The surface this binder covers is mostly one long helix near the start of the target chain. It is a mixed face: alanine, isoleucine and phenylalanine side chains form greasy ground, while lysines and aspartates put charge around them. A tryptophan on a neighboring strand and part of a second helix complete the site. The target is nuclear transport factor 2 from Bdelloidea, a member of the family known for carrying Ran into the nucleus. The binder is a nanobody, a single antibody domain that reaches its target mainly through three loops, CDR1, CDR2 and CDR3.

Every structure and every effect on binding described here is computed by a structure prediction model; none is measured in a laboratory.

Target sequence: MSDFKAIGKAFIDFYYNKFDTGPRDGVAALYEPVNGMMNFNNSDFAKGAQQIAEKLRSLTFQTISHTVSTMDIQPTYDNCILIVVTGALKADNDPPMQFTETFLLRCINNSWLVINNVFRLILHG
Starting nanobody: EVQLQESGGGLVQAGGSLRLSCAASGSIAGYDIVGWYRQAPGKQREVVAVIINDGMTLYVDSVKGRFTISRDNAKNTVYLQMNSLKPEDTAVYYCNVGDVDNPPSNEWGKGTLVTVSS

Residues are numbered sequentially along each chain. In the starting model, CDR2 does much of the greasy work: Ile52 lies against the target's Ala6, Ile7 and Ala10, Leu58 against Phe11 and Phe14, and Met56 against Trp112. Asn53 hydrogen-bonds to the target's Asp3. From CDR1, Ile33 covers Lys9 and Ala10; from CDR3, Val100 covers Lys5 and Ala6. Framework residues extend the contact, with Val47 meeting Phe14 and Asn17. This design is the first running best.

### Step 1: Asp32, Asn53, Leu58 and Asp99

Four substitutions come together: asparagine in place of Asp32, glycine in place of Asn53, tyrosine in place of Leu58 and glutamate in place of Asp99. Predicted binding is much weaker, and the running best stays as it is. Before the change, Asn53 bonds to the target's Asp3 and Leu58 covers Phe11 and Phe14, while Asp32 and Asp99 only graze Ala6 and Lys9. Afterwards the model no longer places the binder with confidence, so there are no new contacts to interpret. Losing the asparagine's polar group may contribute, but the four effects cannot be separated.

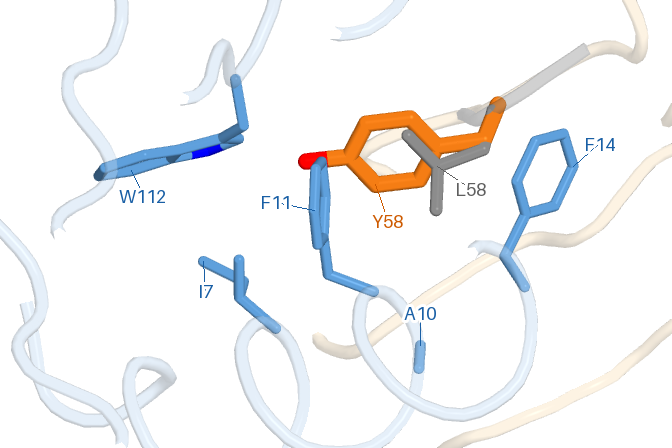
Tyrosine in place of Leu58, laid onto the earlier design's pose, with the old side chain in gray, the new one in orange and the target's Ile7, Ala10, Phe11, Phe14 and Trp112 in blue. Throughout, dashed lines are the polar contacts of just the one model drawn; the text follows the consensus of the predictions, so the two can differ.

### Step 2: Tyr59

Lysine in place of Tyr59, in CDR2, is inferior by the score, and the substitution is not kept. The tyrosine makes only light contact with the target's Phe14, and the lysine does the same. The neighboring Leu58 even gains contact with Ala10. The contacts therefore do not account for the loss; giving up an aromatic ring for a charge beside a phenylalanine is one possible reason.

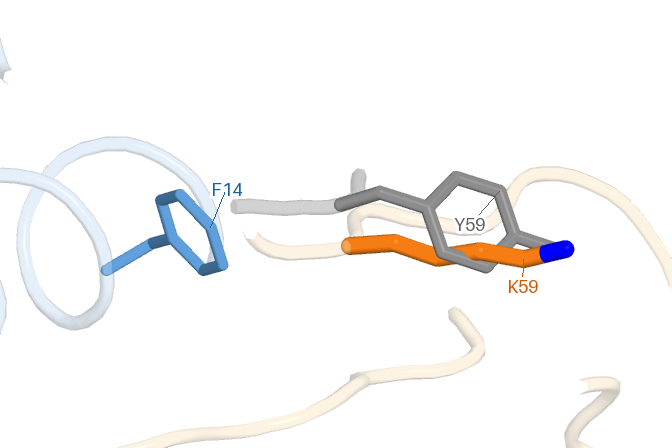
Lysine in place of Tyr59, near the target's Phe14.

### Step 3: Val100

Tryptophan in place of Val100, in CDR3, is predicted to weaken binding severely, so the valine stays. Val100 sits against the target's Lys5 and Ala6, a small greasy contact beside a lysine. With tryptophan the model finds no placement it trusts. The likely problem is size: tryptophan is far bulkier than valine, and the space here may not admit it.

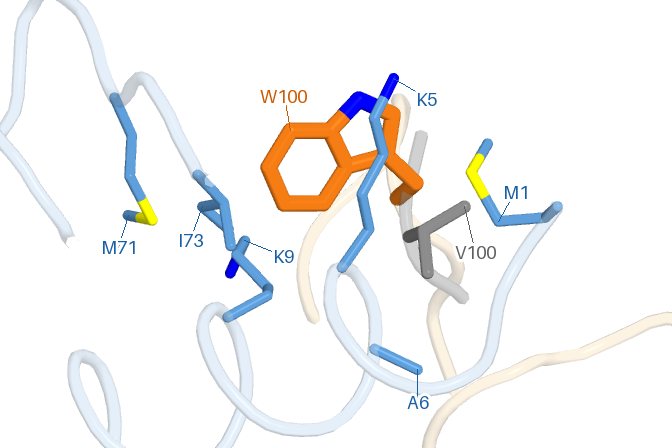
Tryptophan in place of Val100, with the target's Met1, Lys5, Ala6, Lys9, Met71 and Ile73.

### Step 4: Leu58

Phenylalanine in place of Leu58 makes the modelled interface deteriorate sharply, and the running best is unchanged. Leu58 rests on the target's Phe11 and Phe14, where another aromatic might seem welcome. Yet the confident pose is lost. Since phenylalanine is as greasy as leucine, the cause is probably its larger, flatter shape rather than its polarity.

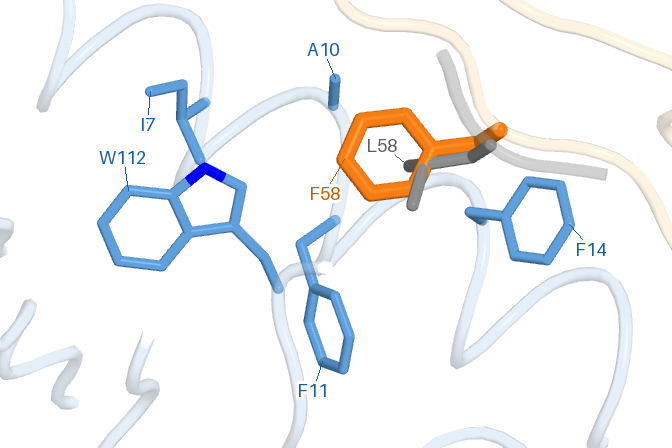
Phenylalanine in place of Leu58, with the target's Ile7, Ala10, Phe11, Phe14 and Trp112.

### Step 5: Ile52

Valine in place of Ile52, in CDR2, is superior by the score and becomes the running best. The isoleucine touches the target's Ala6, Ile7 and Ala10; the shorter valine keeps the first two and gives up Ala10. At the same time, the binder's Asp32 settles against Ala6. The improvement comes despite a smaller contact at position 52 itself, which suggests that a slimmer side chain lets the surrounding loops sit better.

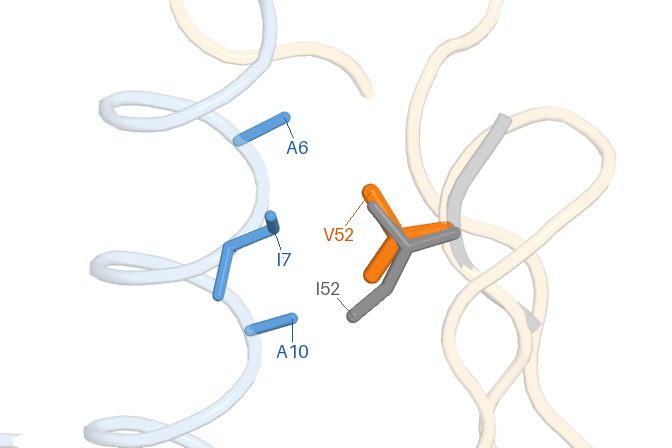
Valine in place of Ile52, with the target's Ala6, Ile7 and Ala10.

### Step 6: Val52

Phenylalanine in place of the new Val52 leaves predicted binding far weaker, and valine is retained. The valine lies against the target's Ala6 and Ile7. Once the ring replaces it, the model cannot settle on a reliable arrangement. Both side chains are greasy, so bulk is again the plausible culprit, in keeping with the previous step.

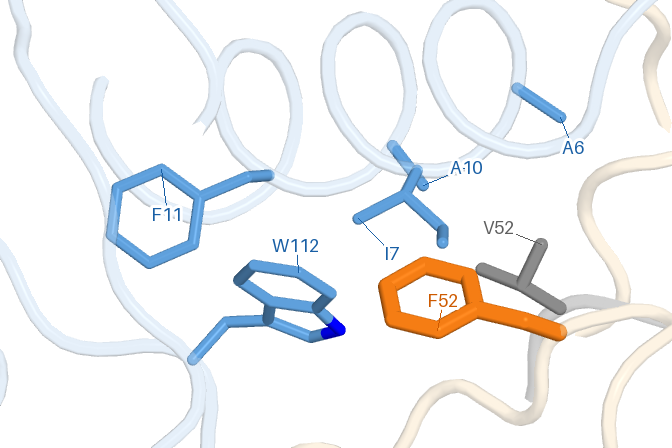
Phenylalanine in place of Val52, with the target's Ala6, Ile7, Ala10, Phe11 and Trp112.

### Step 7: Leu58 again

Proline in place of Leu58 is far inferior by the score, and the running best stands. The leucine's contact with the target's Phe11 and Phe14 cannot be followed into the new model, because its pose is not dependable. Proline is shorter than leucine and stiffens the backbone, and either property could disturb this stretch of CDR2.

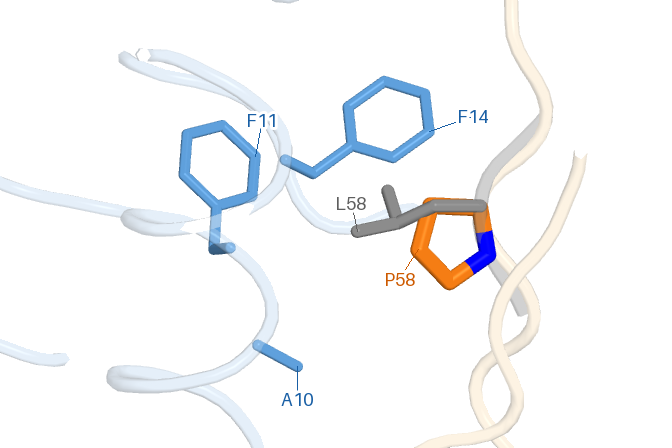
Proline in place of Leu58, laid onto the earlier design's pose, with the target's Ala10, Phe11 and Phe14.

### Step 8: Met56, Tyr59, Asp99 and Val100

This step combines alanine in place of Met56, phenylalanine in place of Tyr59, alanine in place of Asp99 and leucine in place of Val100. The set is predicted to weaken binding greatly and is not carried forward. In the running best, Met56 covers the target's Ile7 and Trp112, Val100 covers Lys5 and Ala6, and Tyr59 and Asp99 lightly touch Phe14 and Lys9. The new model offers no trustworthy contacts. Trimming methionine to alanine removes greasy surface, which may hurt, but nothing here shows which substitution matters most.

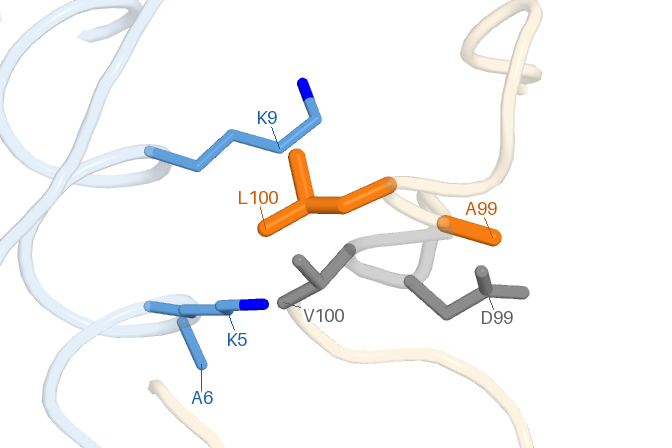
Leucine in place of Val100 and alanine in place of Asp99, laid onto the earlier design's pose, with the target's Lys5, Ala6 and Lys9.

### Step 9: Gly98

With lysine in place of Gly98, in CDR3, the modelled interface improves, and this design is the new running best. The glycine has no steady contact with the target. The lysine forms a salt bridge with the target's Asp13, a pairing of opposite charges that probably explains much of the gain. Elsewhere, Ile33 adds contact with Ala6 and the backbone of the binder's Arg45 hydrogen-bonds to Asn17, while Val52 loses its hold on Ile7.

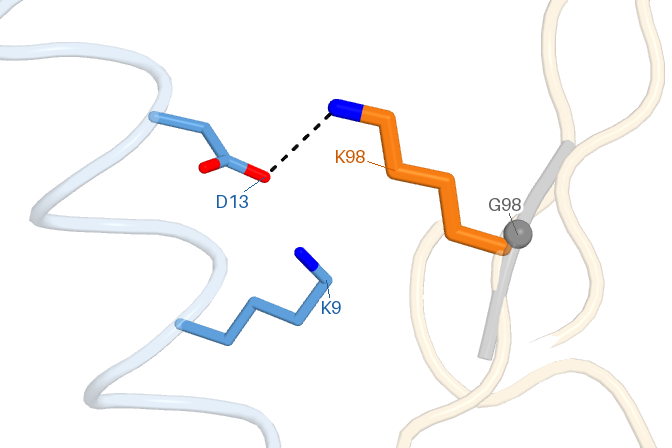
Lysine in place of Gly98, with the target's Lys9 and Asp13.

### Step 10: Ile28, Val34, Met56 and Asp99

Four substitutions arrive at once: leucine in place of Ile28, alanine in place of Val34, threonine in place of Met56 and alanine in place of Asp99. Predicted binding is stronger, and all four are carried forward. Positions 28 and 34, in CDR1, have no steady target contact before or after. Thr56 keeps the contact with the target's Trp112 but drops Ile7, which Val52 now covers again. Ala99 gives up a faint touch on Lys9, and Lys98 now lies close to that like-charged lysine. These contacts do not clearly explain the gain, and it cannot be assigned to any one substitution.

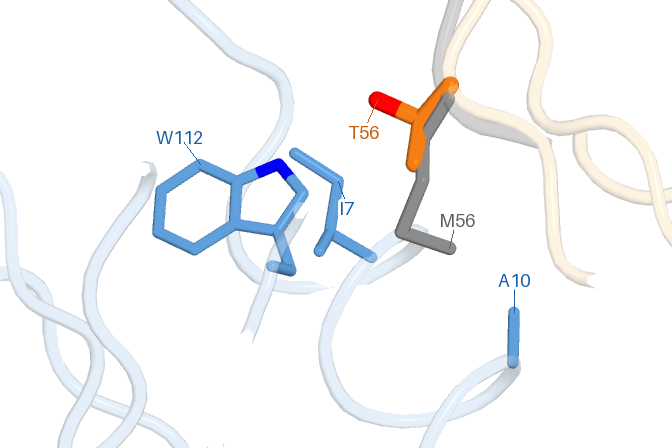
Threonine in place of Met56, with the target's Ile7, Ala10 and Trp112.

### Step 11: Asp101

Leucine in place of Asp101, in CDR3, causes a large drop in predicted binding, and the aspartate remains. Asp101 only brushes the target's Lys5, so its contact looks minor. Still, the leucine version has no confident pose. Removing a negative charge near a lysine is a reasonable explanation, though so slight a contact hardly accounts for so large an effect.

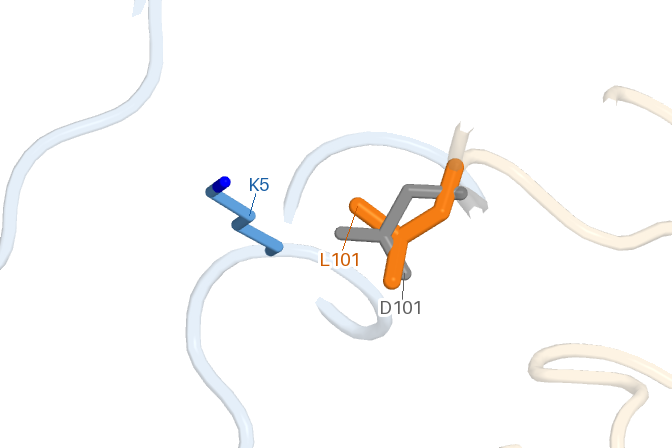
Leucine in place of Asp101, laid onto the earlier design's pose, with the target's Lys5.

### Step 12: Leu58 once more

Arginine in place of Leu58 is inferior by the score, and leucine is kept. This time the pose can be read. The arginine still covers the target's Phe11 and Phe14, adds Leu30, and its side chain hydrogen-bonds to the backbone of Trp112. In exchange, the binder's Thr56 loses its contact with Trp112. More contacts do not mean a better prediction here, perhaps because a charged group is costly on such greasy ground.

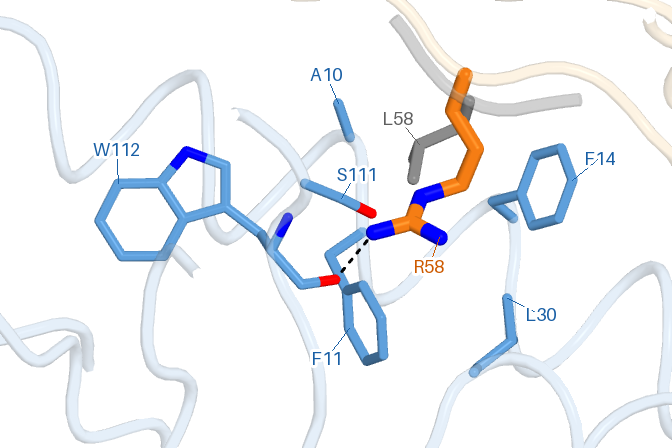
Arginine in place of Leu58, with the target's Ala10, Phe11, Phe14, Leu30, Ser111 and Trp112.

### Step 13: Asn53

Arginine in place of Asn53, in CDR2, leaves predicted binding about where it was, and the running best is retained. By this stage Asn53 no longer holds the hydrogen bond seen in the starting model; it merely skims the target's Asp3 and Ala6. The arginine has no steady contact at all. Despite its opposite charge, it does not engage Asp3, which fits the lack of any benefit.

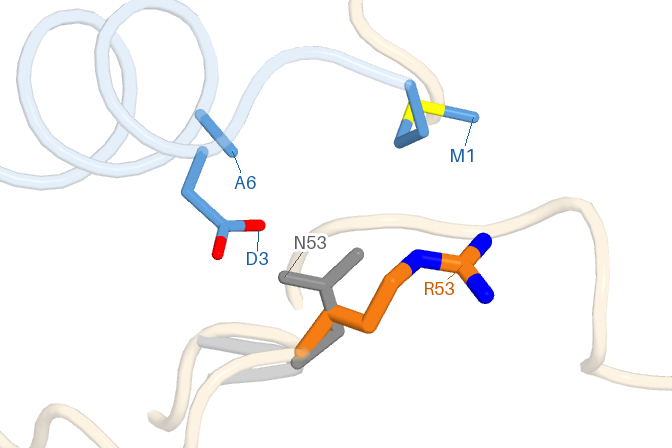
Arginine in place of Asn53, with the target's Met1, Asp3 and Ala6.

### Step 14: Val50

Tyrosine in place of Val50, at the start of CDR2, is predicted to weaken binding drastically, so valine stays. Val50 lightly touches the target's Ala10 and Phe14, near the center of the greasy patch. The tyrosine model gives no reliable pose. A large ring in place of a small side chain probably crowds this spot.

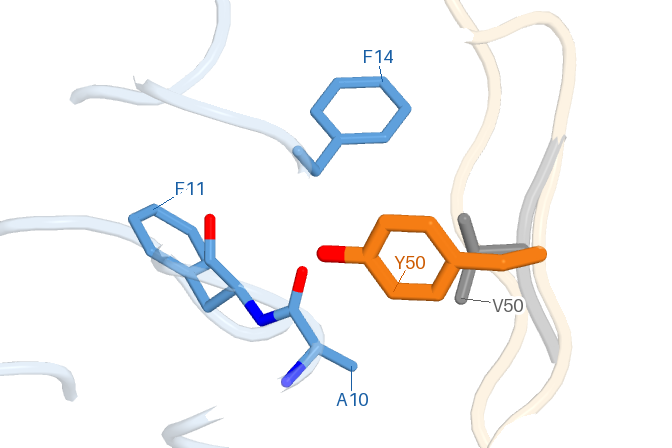
Tyrosine in place of Val50, laid onto the earlier design's pose, with the target's Ala10, Phe11 and Phe14.

### Step 15: Asp32

Threonine in place of Asp32, in CDR1, makes no real difference to predicted binding, and the aspartate is kept. Asp32 rests against the target's Ala6; the threonine makes only passing contact with Ala6 and Asp3. Exchanging a charged side chain for a neutral one costs little here, which suggests that the aspartate's charge is not essential.

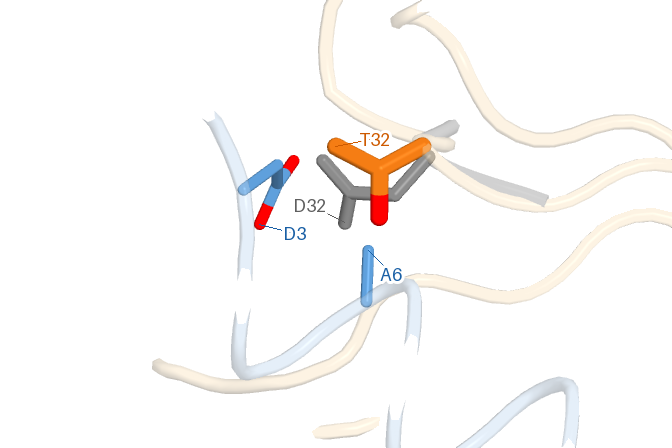
Threonine in place of Asp32, with the target's Asp3 and Ala6.

### Step 16: Asn53 again

Tyrosine in place of Asn53 also scores about level with the running best, and it is not adopted. The contacts, however, change a good deal. The tyrosine's side chain hydrogen-bonds to both the backbone and the side chain of the target's Asp3, and it covers Asp3 and Ala6. Meanwhile the binder's Asp54 comes close to the like-charged Asp3, and Asp32 lets go of Ala6. The gains and losses may simply offset each other.

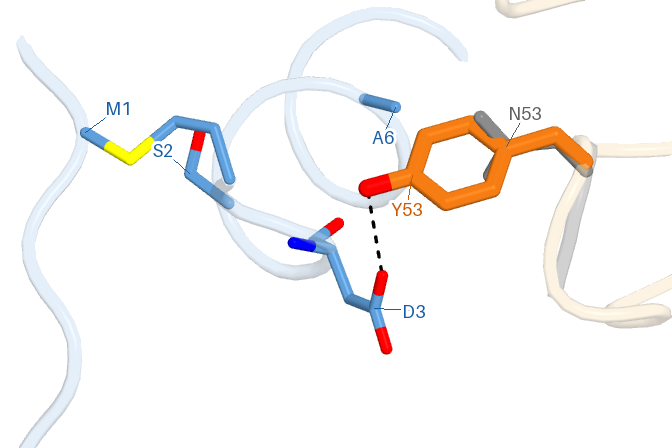
Tyrosine in place of Asn53, with the target's Met1, Ser2, Asp3 and Ala6.

### The best design

The overall best is the design reached at step 10. It carries valine at 52, lysine at 98, leucine at 28, alanine at 34, threonine at 56 and alanine at 99. Its interface is modelled with confidence, and its predicted binding is far stronger than that of the starting design.

Final nanobody: EVQLQESGGGLVQAGGSLRLSCAASGSLAGYDIAGWYRQAPGKQREVVAVIVNDGTTLYVDSVKGRFTISRDNAKNTVYLQMNSLKPEDTAVYYCNVKAVDNPPSNEWGKGTLVTVSS

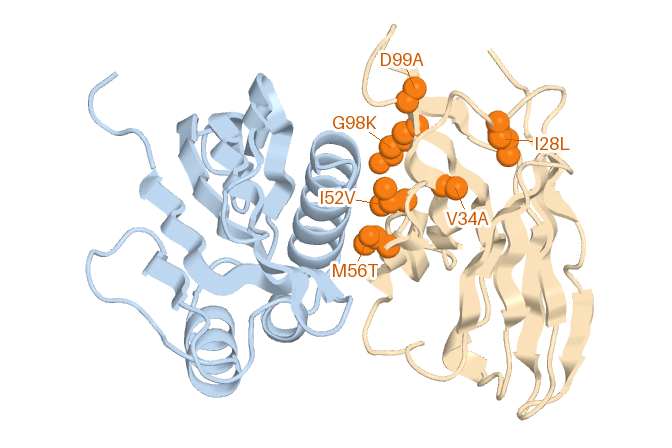
The whole final complex, with the target in pale blue, the binder in pale orange and the side chains that differ from the start shown as orange spheres.

### What this target wants from a binder

The predictions favor a compact, greasy CDR2 against the helix. Position 58 wants leucine over Phe11 and Phe14: phenylalanine, proline and arginine each do worse alone, and tyrosine fails within a group. Position 52 favors valine over isoleucine and rejects phenylalanine, while position 50 does not accept tyrosine in place of valine. Position 100 is best left as valine beside Lys5 and Ala6; tryptophan fails alone, and leucine fails only in company, so the case against it is weaker.

Charge helps where it has a partner. Lysine at 98 answers the target's Asp13, and Asp101, near Lys5, should be left alone. Tyr59 is also better kept than changed to lysine.

Other positions are more forgiving or less certain. Positions 32 and 53 tolerate the single changes tried, so new contacts with Asp3 promise little by themselves. Threonine at 56 and alanine at 99 belong to a successful group, but their separate worth is unknown; alanine at 99 also appears in a group that fails. Above all, the predictions advise against adding bulk to the middle of the greasy patch, and against judging a substitution by how many contacts it gains.